# Fitting a nanobody to a cupin domain

How does a binder grip a surface that is oily in some places and charged in others? Our target, a cupin type-2 domain-containing protein from an unclassified Acidobacteriota bacterium, presents strands carrying aromatic side chains beside loops rich in acidic residues and proline. Covering nonpolar surface is generally favorable, but a polar group that loses its water needs a new partner.

The target sequence: MRIVNRWTLGVTFAVGLAVTALATPGSGVVSNVISRATLSDGVNLKFKNRFTDFEVKLQIKGPADFISQQVTLAPGGMSGWHSHSGPALVSVVSGTATFYQGDDPSCSPTVVTAGNVFVEQGEDVHIARNEAMTDLVLKVLYITPVGAAQRVDEPSPGNCPF

The starting nanobody: QVQLVESGGGLVQAGGSLRLSCAASGSISSFGSVGWYRQAPGKQRELVAVIYSGGGTRYADSVEGRSTISSDNAKNTVYLQLSSLKPEDTAVYYCNARPPTRRPGYISEEYWGQGTQVTVSS

The two are predicted to dock like this:
């Protein structure tokens, strides 16, 4: 019986199968929001040191929240796949952080050791993992729209085995 | 330069379905992600769905359960199947492609198509 075959192009089939995307929860992670403060008018700052090549430009258009948070990952802990509604500055206080980007087809690690800062641009899907044997302690500064959550849980992008 | 060309838009009654296509001039496997966005009159452009090079997908809440994003690498085409369409789905739908992020903290160049109109009548 071959007549049925022509209409089986999976119109209904395609709709049902591809929709389920599950958020990736963290494991072995503790987070503590230290503060949330509002910059009510934005900022347009340019600083240039006269004696060195050091220069900072900081522009925030309109109001923003600055969120300070400590994140601790036990050995083998992970943040879960997530994104942010704005940029973040991630300081590694102790231990070693390993970051993976969801848009990286090679699932390549970015390793950041204590005393260093990792910059997240916002909206990218990523995960932090503690692949070492000691606690990982992060201090994070988020810059977000006023009232926004600092974290948006995301499903796995499919590029890594985890 | 990458060119993205959308097709498949049109007028459809509420409860109907459409399949939108985004054809790329280059290999879509070289991008980190390909997504669909929409902009209704008087509203900001918003995400509809994204497919990552690893096959993972992401959907906006407003279309979850009613949309499917998929790719055909042989045809360099990404599809968005929309079903159970509502009048509020009326918008111009845009295809977007992003290369993999190479330097966190730097904005990567992204590519946009011209858009295809979807109009859902009651």
């Amino acid at each position: 019986m071959r007549i049925v075959n022509r209409w089986t192009l999976g119109v209904t089939f395609a709709v049902g199968l591809a929709v389920t995307a599950l958020a990736t929860p963290g494991s072995g992670v503790v987070s503590n929001v230290i503060s949330r403060a509002t910059l009510s008018d934005g900022v347009n700052l340019k600083f240039k040191n006269r004696f060195t090549d050091f220069e900072v430009k900081l522009q925030i258009k309109g109001p923003a929240d600055f969120i300070s948070q400590q994140v601790t990952l036990a050995p083998g802990g992970m943040s879960g796949w997530h994104s942010h509604s704005g940029p973040a500055l991630v300081s590694v206080v102790s231990g070693t952080a390993t970051f993976y980007q969801g848009d990286d087809p090679s699932c390549s690690p970015t390793v950041v050791t204590a005393g260093n800062v990792f910059v997240e641009q916002g909206e990218d899907v990523h995960i932090a993992r503690n692949e070492a044997m000691t606690d990982l302690v992060l201090k994070v500064l988020y810059i977000t729209p006023v009232g926004a959550a600092q974290r948006v849980d995301e499903p796995s992008p499919g590029n890594c085995p985890f | 330069q990458v060119q993205l060309v959308e097709s498949g838009g049109g007028l459809v009654q509420a409860g109907g379905s459409l399949r939108l296509s985004c054809a790329a001039s280059g290999s879509i496997s070289s991008f980190g992600s390909v997504g669909w966005y929409r902009q209704a009159p008087g509203k900001q452009r918003e995400l509809v769905a994204v497919i990552y090079s690893g096959g993972g997908t992401r959907y906006a809440d407003s279309v979850e359960g009613r949309s499917t994003i998929s790719s055909d690498n042989a045809k360099n085409t990404v599809y968005l199947q929309l079903s159970s369409l509502k009048p509020e789905d009326t918008a111009v739908y845009y295809c977007n492609a992003r290369p993999p992020t190479r330097r966190p903290g730097y904005i990567s160049e992204e590519y946009w198509g011209q858009g295809t109109q979807v109009t859902v009548s009651s």

All structures and binding effects here come from computer prediction, not laboratory measurement. Residues are numbered sequentially along each chain, without an antibody numbering scheme. Mutations are always in the binder, and each mutant is built on and compared with the reference, the best design so far.

## 1. G54Y and T101Y

Binder G54, in CDR2, grazes target P157, G158 and N159, while T101, in CDR3, hydrogen-bonds to target D103 through backbone and side chain. Is making both tyrosine likely to harm binding?

Yes, it is predicted to be harmful, with no reliable pose. The rings may crowd the target's loops, but we cannot separate their effects.

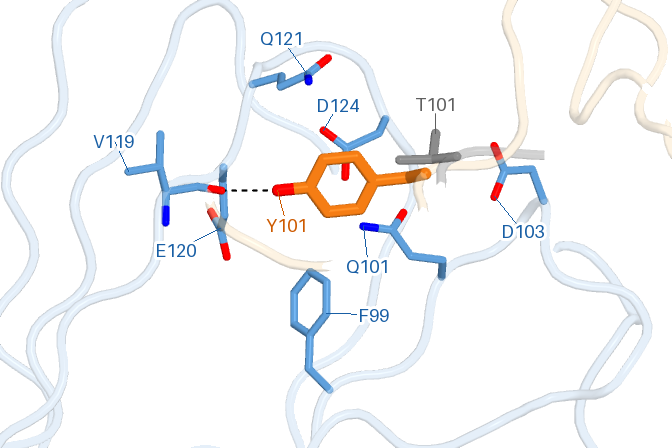
T101Y near target Q101, D103 and Q121, with the old side chain gray, the new one orange and target residues blue. Each close-up shows one of several predicted models, with close polar atoms joined by dashes; the text counts only contacts that most of the models share.

## 2. T101A

T101A alone removes the hydroxyl that bonds to target D103. Would this mutant be expected to bind less well than the reference?

Yes, weaker binding is predicted, and the placement becomes uncertain. Alanine adds no bulk, so the lost hydrogen bond is a plausible cause.

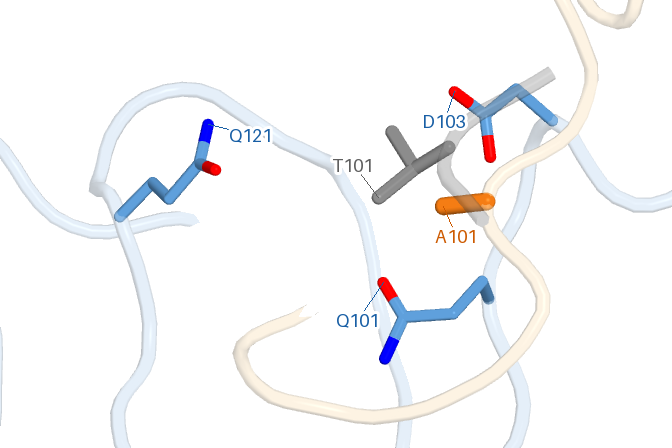
T101A with target Q101, D103 and Q121.

## 3. G32T

Binder G32, in CDR1, only brushes target D103. Can you tell me whether G32T is predicted to bind more tightly or more loosely?

More loosely, the model says, without settling on a pose. So light a contact explains little; perhaps the loop needs glycine's flexibility.

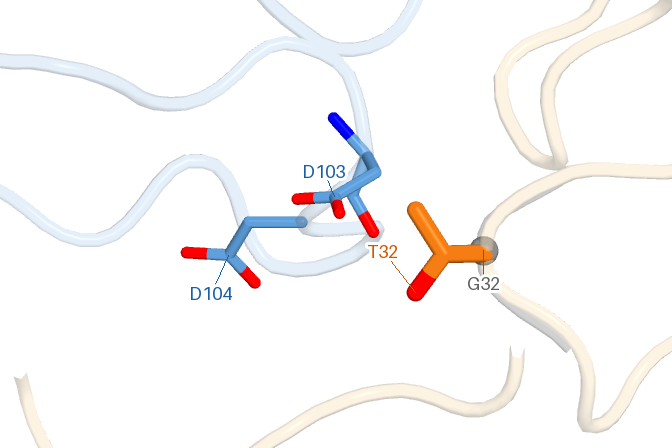
G32T, overlaid on the reference pose, with target D103 and D104.

## 4. P104M

Binder P104, in CDR3, rests against target F118. How should P104M rank against the reference?

Below it in predicted binding, with no dependable pose. Methionine is nonpolar, but its flexible chain may be a poor substitute for a ring here.

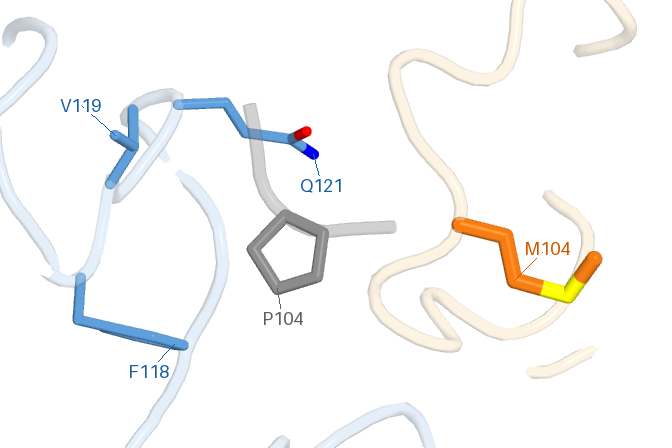
P104M with target F118, V119 and Q121.

## 5. Y52L and P100A

In CDR2, binder Y52 lies against target V125 and P157; in CDR3, P100 meets target P105. Is the Y52L, P100A mutant predicted to be a stronger binder?

No, it is predicted to be weaker, and its position is unresolved. Both mutations remove a ring that covers nonpolar surface, so either could be responsible.

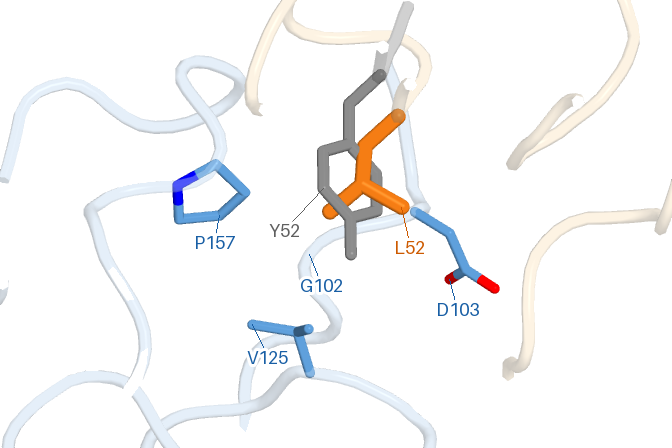
Y52L with target G102, D103, V125 and P157.

## 6. G54V

Return to binder G54, at the edge of target P157, G158 and N159. Would G54V be worth keeping?

No, predicted binding declines, and no convincing pose emerges. Valine branches right beside the backbone, which may be awkward in this glycine-rich turn.

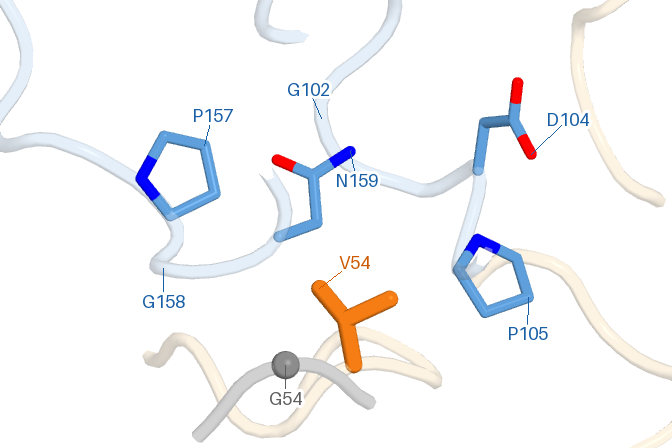
G54V with target P105, P157, G158 and N159.

## 7. G54K and I107L

Now G54K, beside that same target loop, accompanies I107L in CDR3, where isoleucine just reaches target Q121. Is this pair likely to be harmful?

No, it is predicted to help, and this mutant becomes the reference. The pose shifts: K54 lies along target P105 and N159, L107 settles against Q121, and binder R58 gains contact with target V125. Slender, positively charged lysine may suit this acidic neighborhood better than valine or tyrosine, although the credit could also belong to L107.

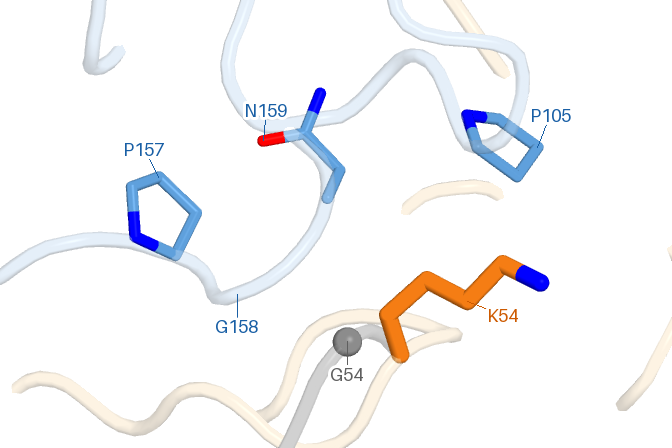
G54K with target P105, P157, G158 and N159.

## 8. P99L and G105Y

In CDR3, binder P99 skims target D103 and G105 skims target V119. Should we expect poorer binding with P99L and G105Y?

Yes, poorer binding is expected, and the model cannot place the binder reliably. Both mutations alter the loop's backbone freedom, and this comparison cannot tell us which matters.

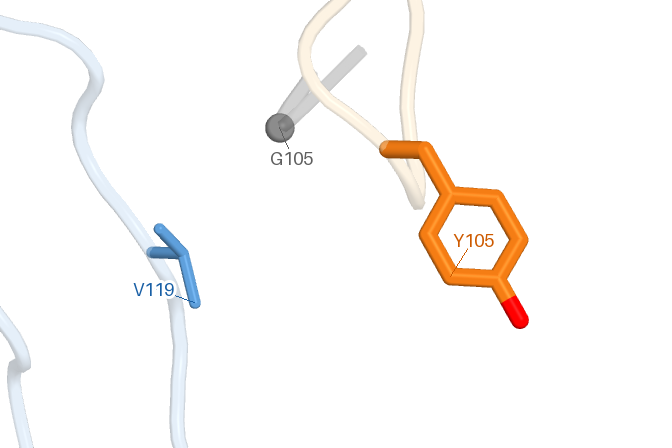
G105Y with target V119.

## 9. S53D and G55I

In CDR2, binder S53 lightly touches target P105, and G55 does the same to P157. Does combining S53D with G55I tighten or loosen predicted binding?

It loosens predicted binding greatly, leaving no clear pose. Aspartate may be repelled by target D103 and D104, or isoleucine may strain the turn.

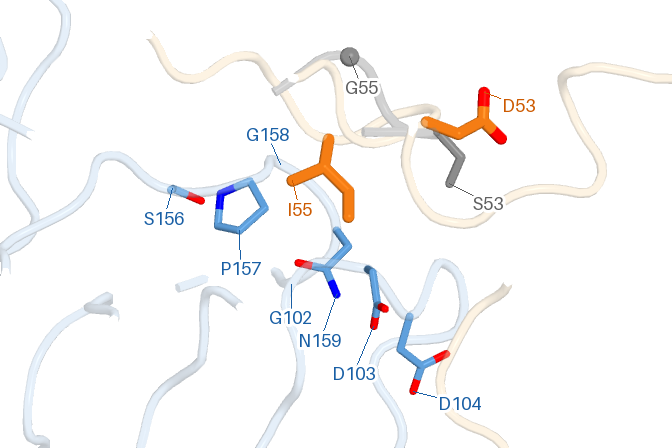
S53D and G55I, overlaid on the reference pose, with target D103, D104, P157 and N159.

## 10. G105M

Consider binder G105 by itself, in faint contact with target V119. Where should G105M rank?

Below the reference, by prediction, with an uncertain placement. Methionine and the earlier tyrosine both appear in mutants predicted to be weaker, suggesting that this position needs glycine's small size or flexibility.

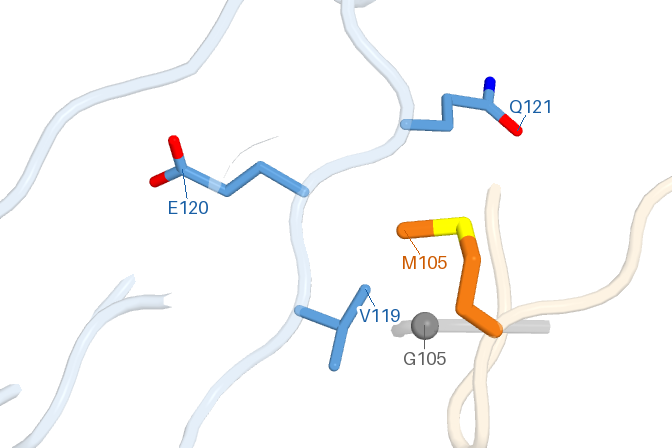
G105M with target V119, E120 and Q121.

## 11. G56Y and P100D

Binder G56, in CDR2, shares a backbone-to-backbone hydrogen bond with target P157, and binder P100 leans on target P105. Are G56Y and P100D expected to make a stronger binder?

No, the model predicts a far weaker one and offers no trustworthy pose. Tyrosine could disturb the backbone's close approach, while aspartate brings negative charge toward an acidic loop.

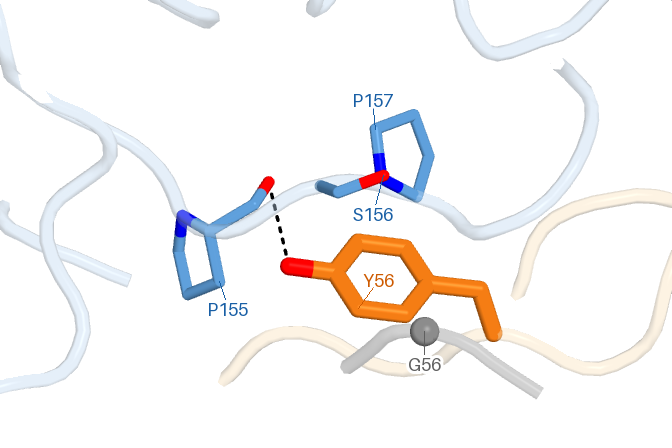
G56Y with target P155, S156 and P157.

## 12. R98H

Binder R98, at the base of CDR3, has no consistent contact with the target. Would R98H be worth adopting?

No, computed binding falls, and the pose is poorly defined. Contacts do not explain this; arginine may support the loop or attract the acidic surface from a distance.

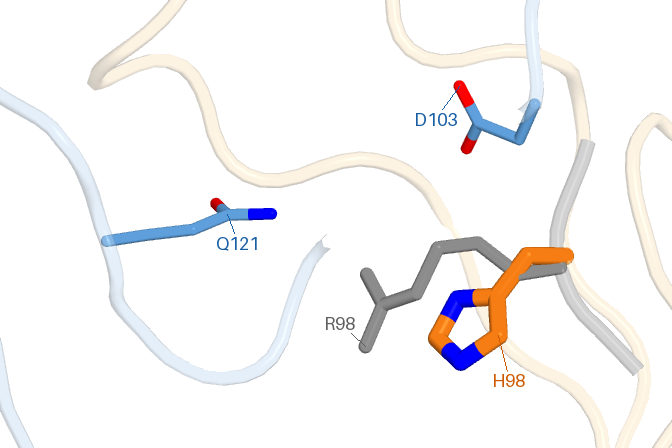
R98H with target D103 and Q121.

## 13. Y52N and R58I

Binder Y52 now covers target G102, D103 and P157. Binder R58, also in CDR2, forms a salt bridge with target E154, hydrogen-bonds to the E123 backbone and touches V125. Are Y52N and R58I likely to do harm?

Yes, the predicted harm is large, with no credible pose. Asparagine lacks the broad ring, and isoleucine can make neither of arginine's polar bonds, though their separate costs are unknown.

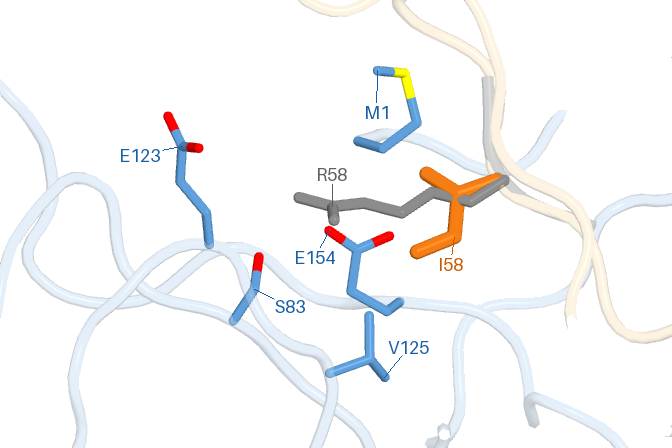
R58I, overlaid on the reference pose, with target E123, V125 and E154.

## 14. T101Y

Binder T101 still holds target D103 through backbone and side chain. Would we expect T101Y, on its own, to bind less well?

Yes, much weaker binding is predicted, and no stable placement appears. Tyrosine has a hydroxyl too, but much farther from the backbone. Taken with alanine, this suggests that the position needs a compact polar side chain.

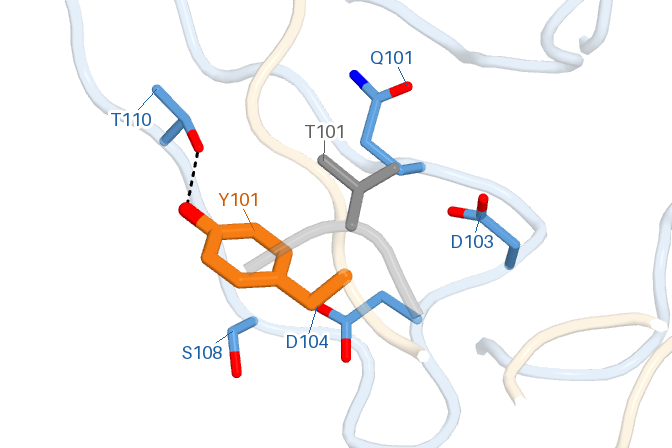
T101Y with target Q101, D103, D104 and T110.

## 15. Y59K

Binder Y59, in CDR2, rests on target R6. Would you expect Y59K to bind more tightly or more loosely?

Neither; it is predicted to bind about as well, and the reference stays. K59 finds no lasting partner, while the pose shifts and binder P100 gains contact with target D103. The R6 contact seems dispensable.

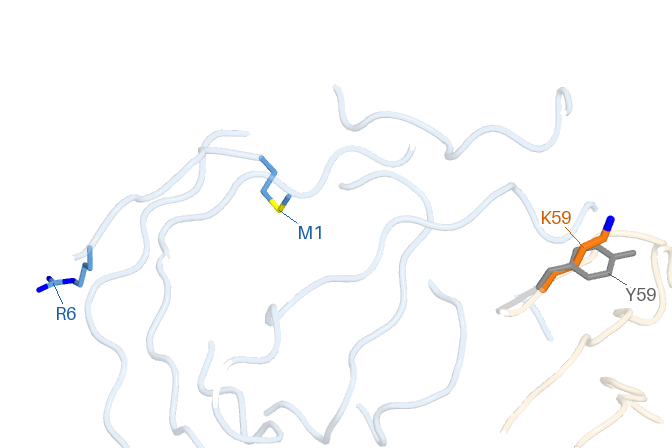
Y59K with target M1 and R6.

## 16. T57L and P104Y

Binder T57, in CDR2, grazes target P155, while binder P104 now sits on target T110 and F118. How should T57L with P104Y rank?

Above the reference in predicted binding, so both mutations carry forward. L57 only brushes target V19, A21, P155 and S156. Y104, however, nestles among target F99, Y100, Q101, T110, F118, E120 and H126, and hydrogen-bonds to E120. As the pose shifts, binder T101 and G105 gain hydrogen bonds to target Q101, and the T101 backbone switches to bonding with the backbone of target D103.

A flat ring with a polar tip plausibly suits this partly aromatic patch in a way methionine cannot. The contacts point to Y104, but no mutant isolates it.

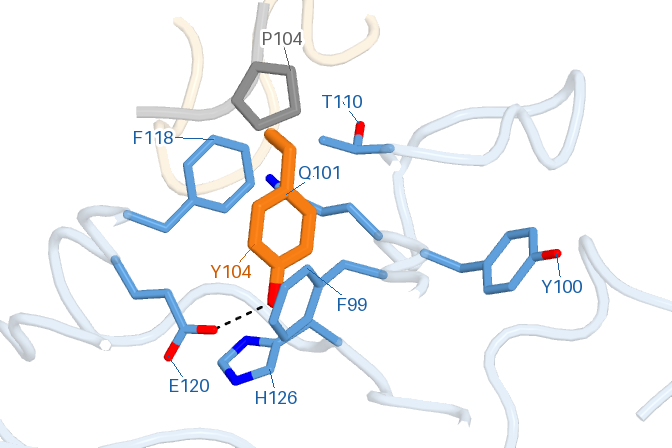
P104Y with target F99, Y100, Q101, T110, F118, E120 and H126.

## 17. P99L

Binder P99 has only a glancing contact with target D103. Is P99L, by itself, predicted to give a stronger binder?

Yes, it is computed to be stronger and becomes the reference. L99 still hardly meets D103, but the backbone of binder S33, in CDR1, gains a hydrogen bond to that aspartate. Removing proline's constraint may let the loops settle. The earlier loss with P99L may therefore reflect its partner, G105Y, or the different background.

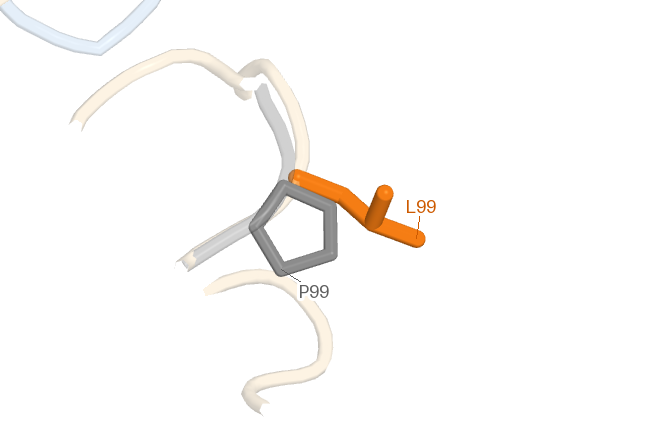
P99L, with no target residue close enough to be drawn.

## 18. Y52T and Y106F

Binder Y52 lies across target G102, V125 and P157, and Y106, in CDR3, presses on target V119. Would Y52T and Y106F be worth keeping?

No, predicted binding drops sharply, and the model finds no firm pose. Y106F removes only a hydroxyl, whereas Y52T removes a whole ring. Every replacement of Y52 occurs in a mutant predicted to be weaker, which casts suspicion on Y52T, though a second mutation is always present.

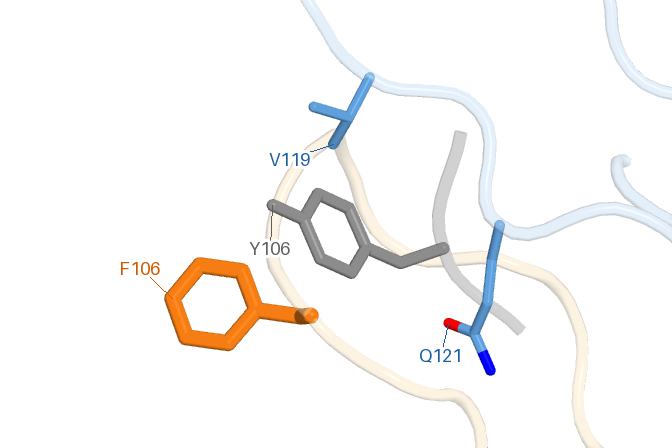
Y106F, overlaid on the reference pose, with target V119 and Q121.

## What does this target want?

The best design is mutant 17, carrying G54K, T57L, P99L, P104Y and I107L. It is predicted to bind far better than the starting nanobody, with moderate confidence in the modelled interface.

Its sequence: QVQLVESGGGLVQAGGSLRLSCAASGSISSFGSVGWYRQAPGKQRELVAVIYSKGGLRYADSVEGRSTISSDNAKNTVYLQLSSLKPEDTAVYYCNARLPTRRYGYLSEEYWGQGTQVTVSS

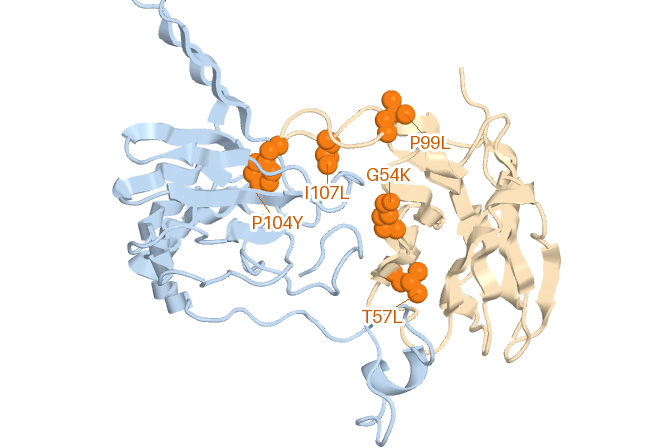
The final complex, with the target pale blue, the binder pale orange and side chains that differ from the start as orange spheres.

In CDR3, the predictions favor tyrosine at binder position 104, reaching the patch around target F118 and bonding to E120. They favor compact, polar T101 against target D103, which CDR1's S33 also holds, and glycine at 105, whose backbone bonds to target Q101 and Q121. Binder P100, Y106 and L107 cover target P105, V119 and Q121 respectively, and leucine at 99 seems to help indirectly.

In CDR2, they favor a ring at 52 over target V125 and P157, a long lysine at 54, glycine at 56 for the backbone bond to P157, and arginine at 58 to pair with target E154. This evidence is less direct, since it comes largely from paired mutations.

The predictions argue against adding bulk at binder positions 32, 101 and 105, stripping the hydroxyl from 101, placing valine at 54 or methionine at 104, and trading R98 for histidine. More tentatively, they discourage enlarging G55 or G56 and bringing new negative charge near the target's acidic loops.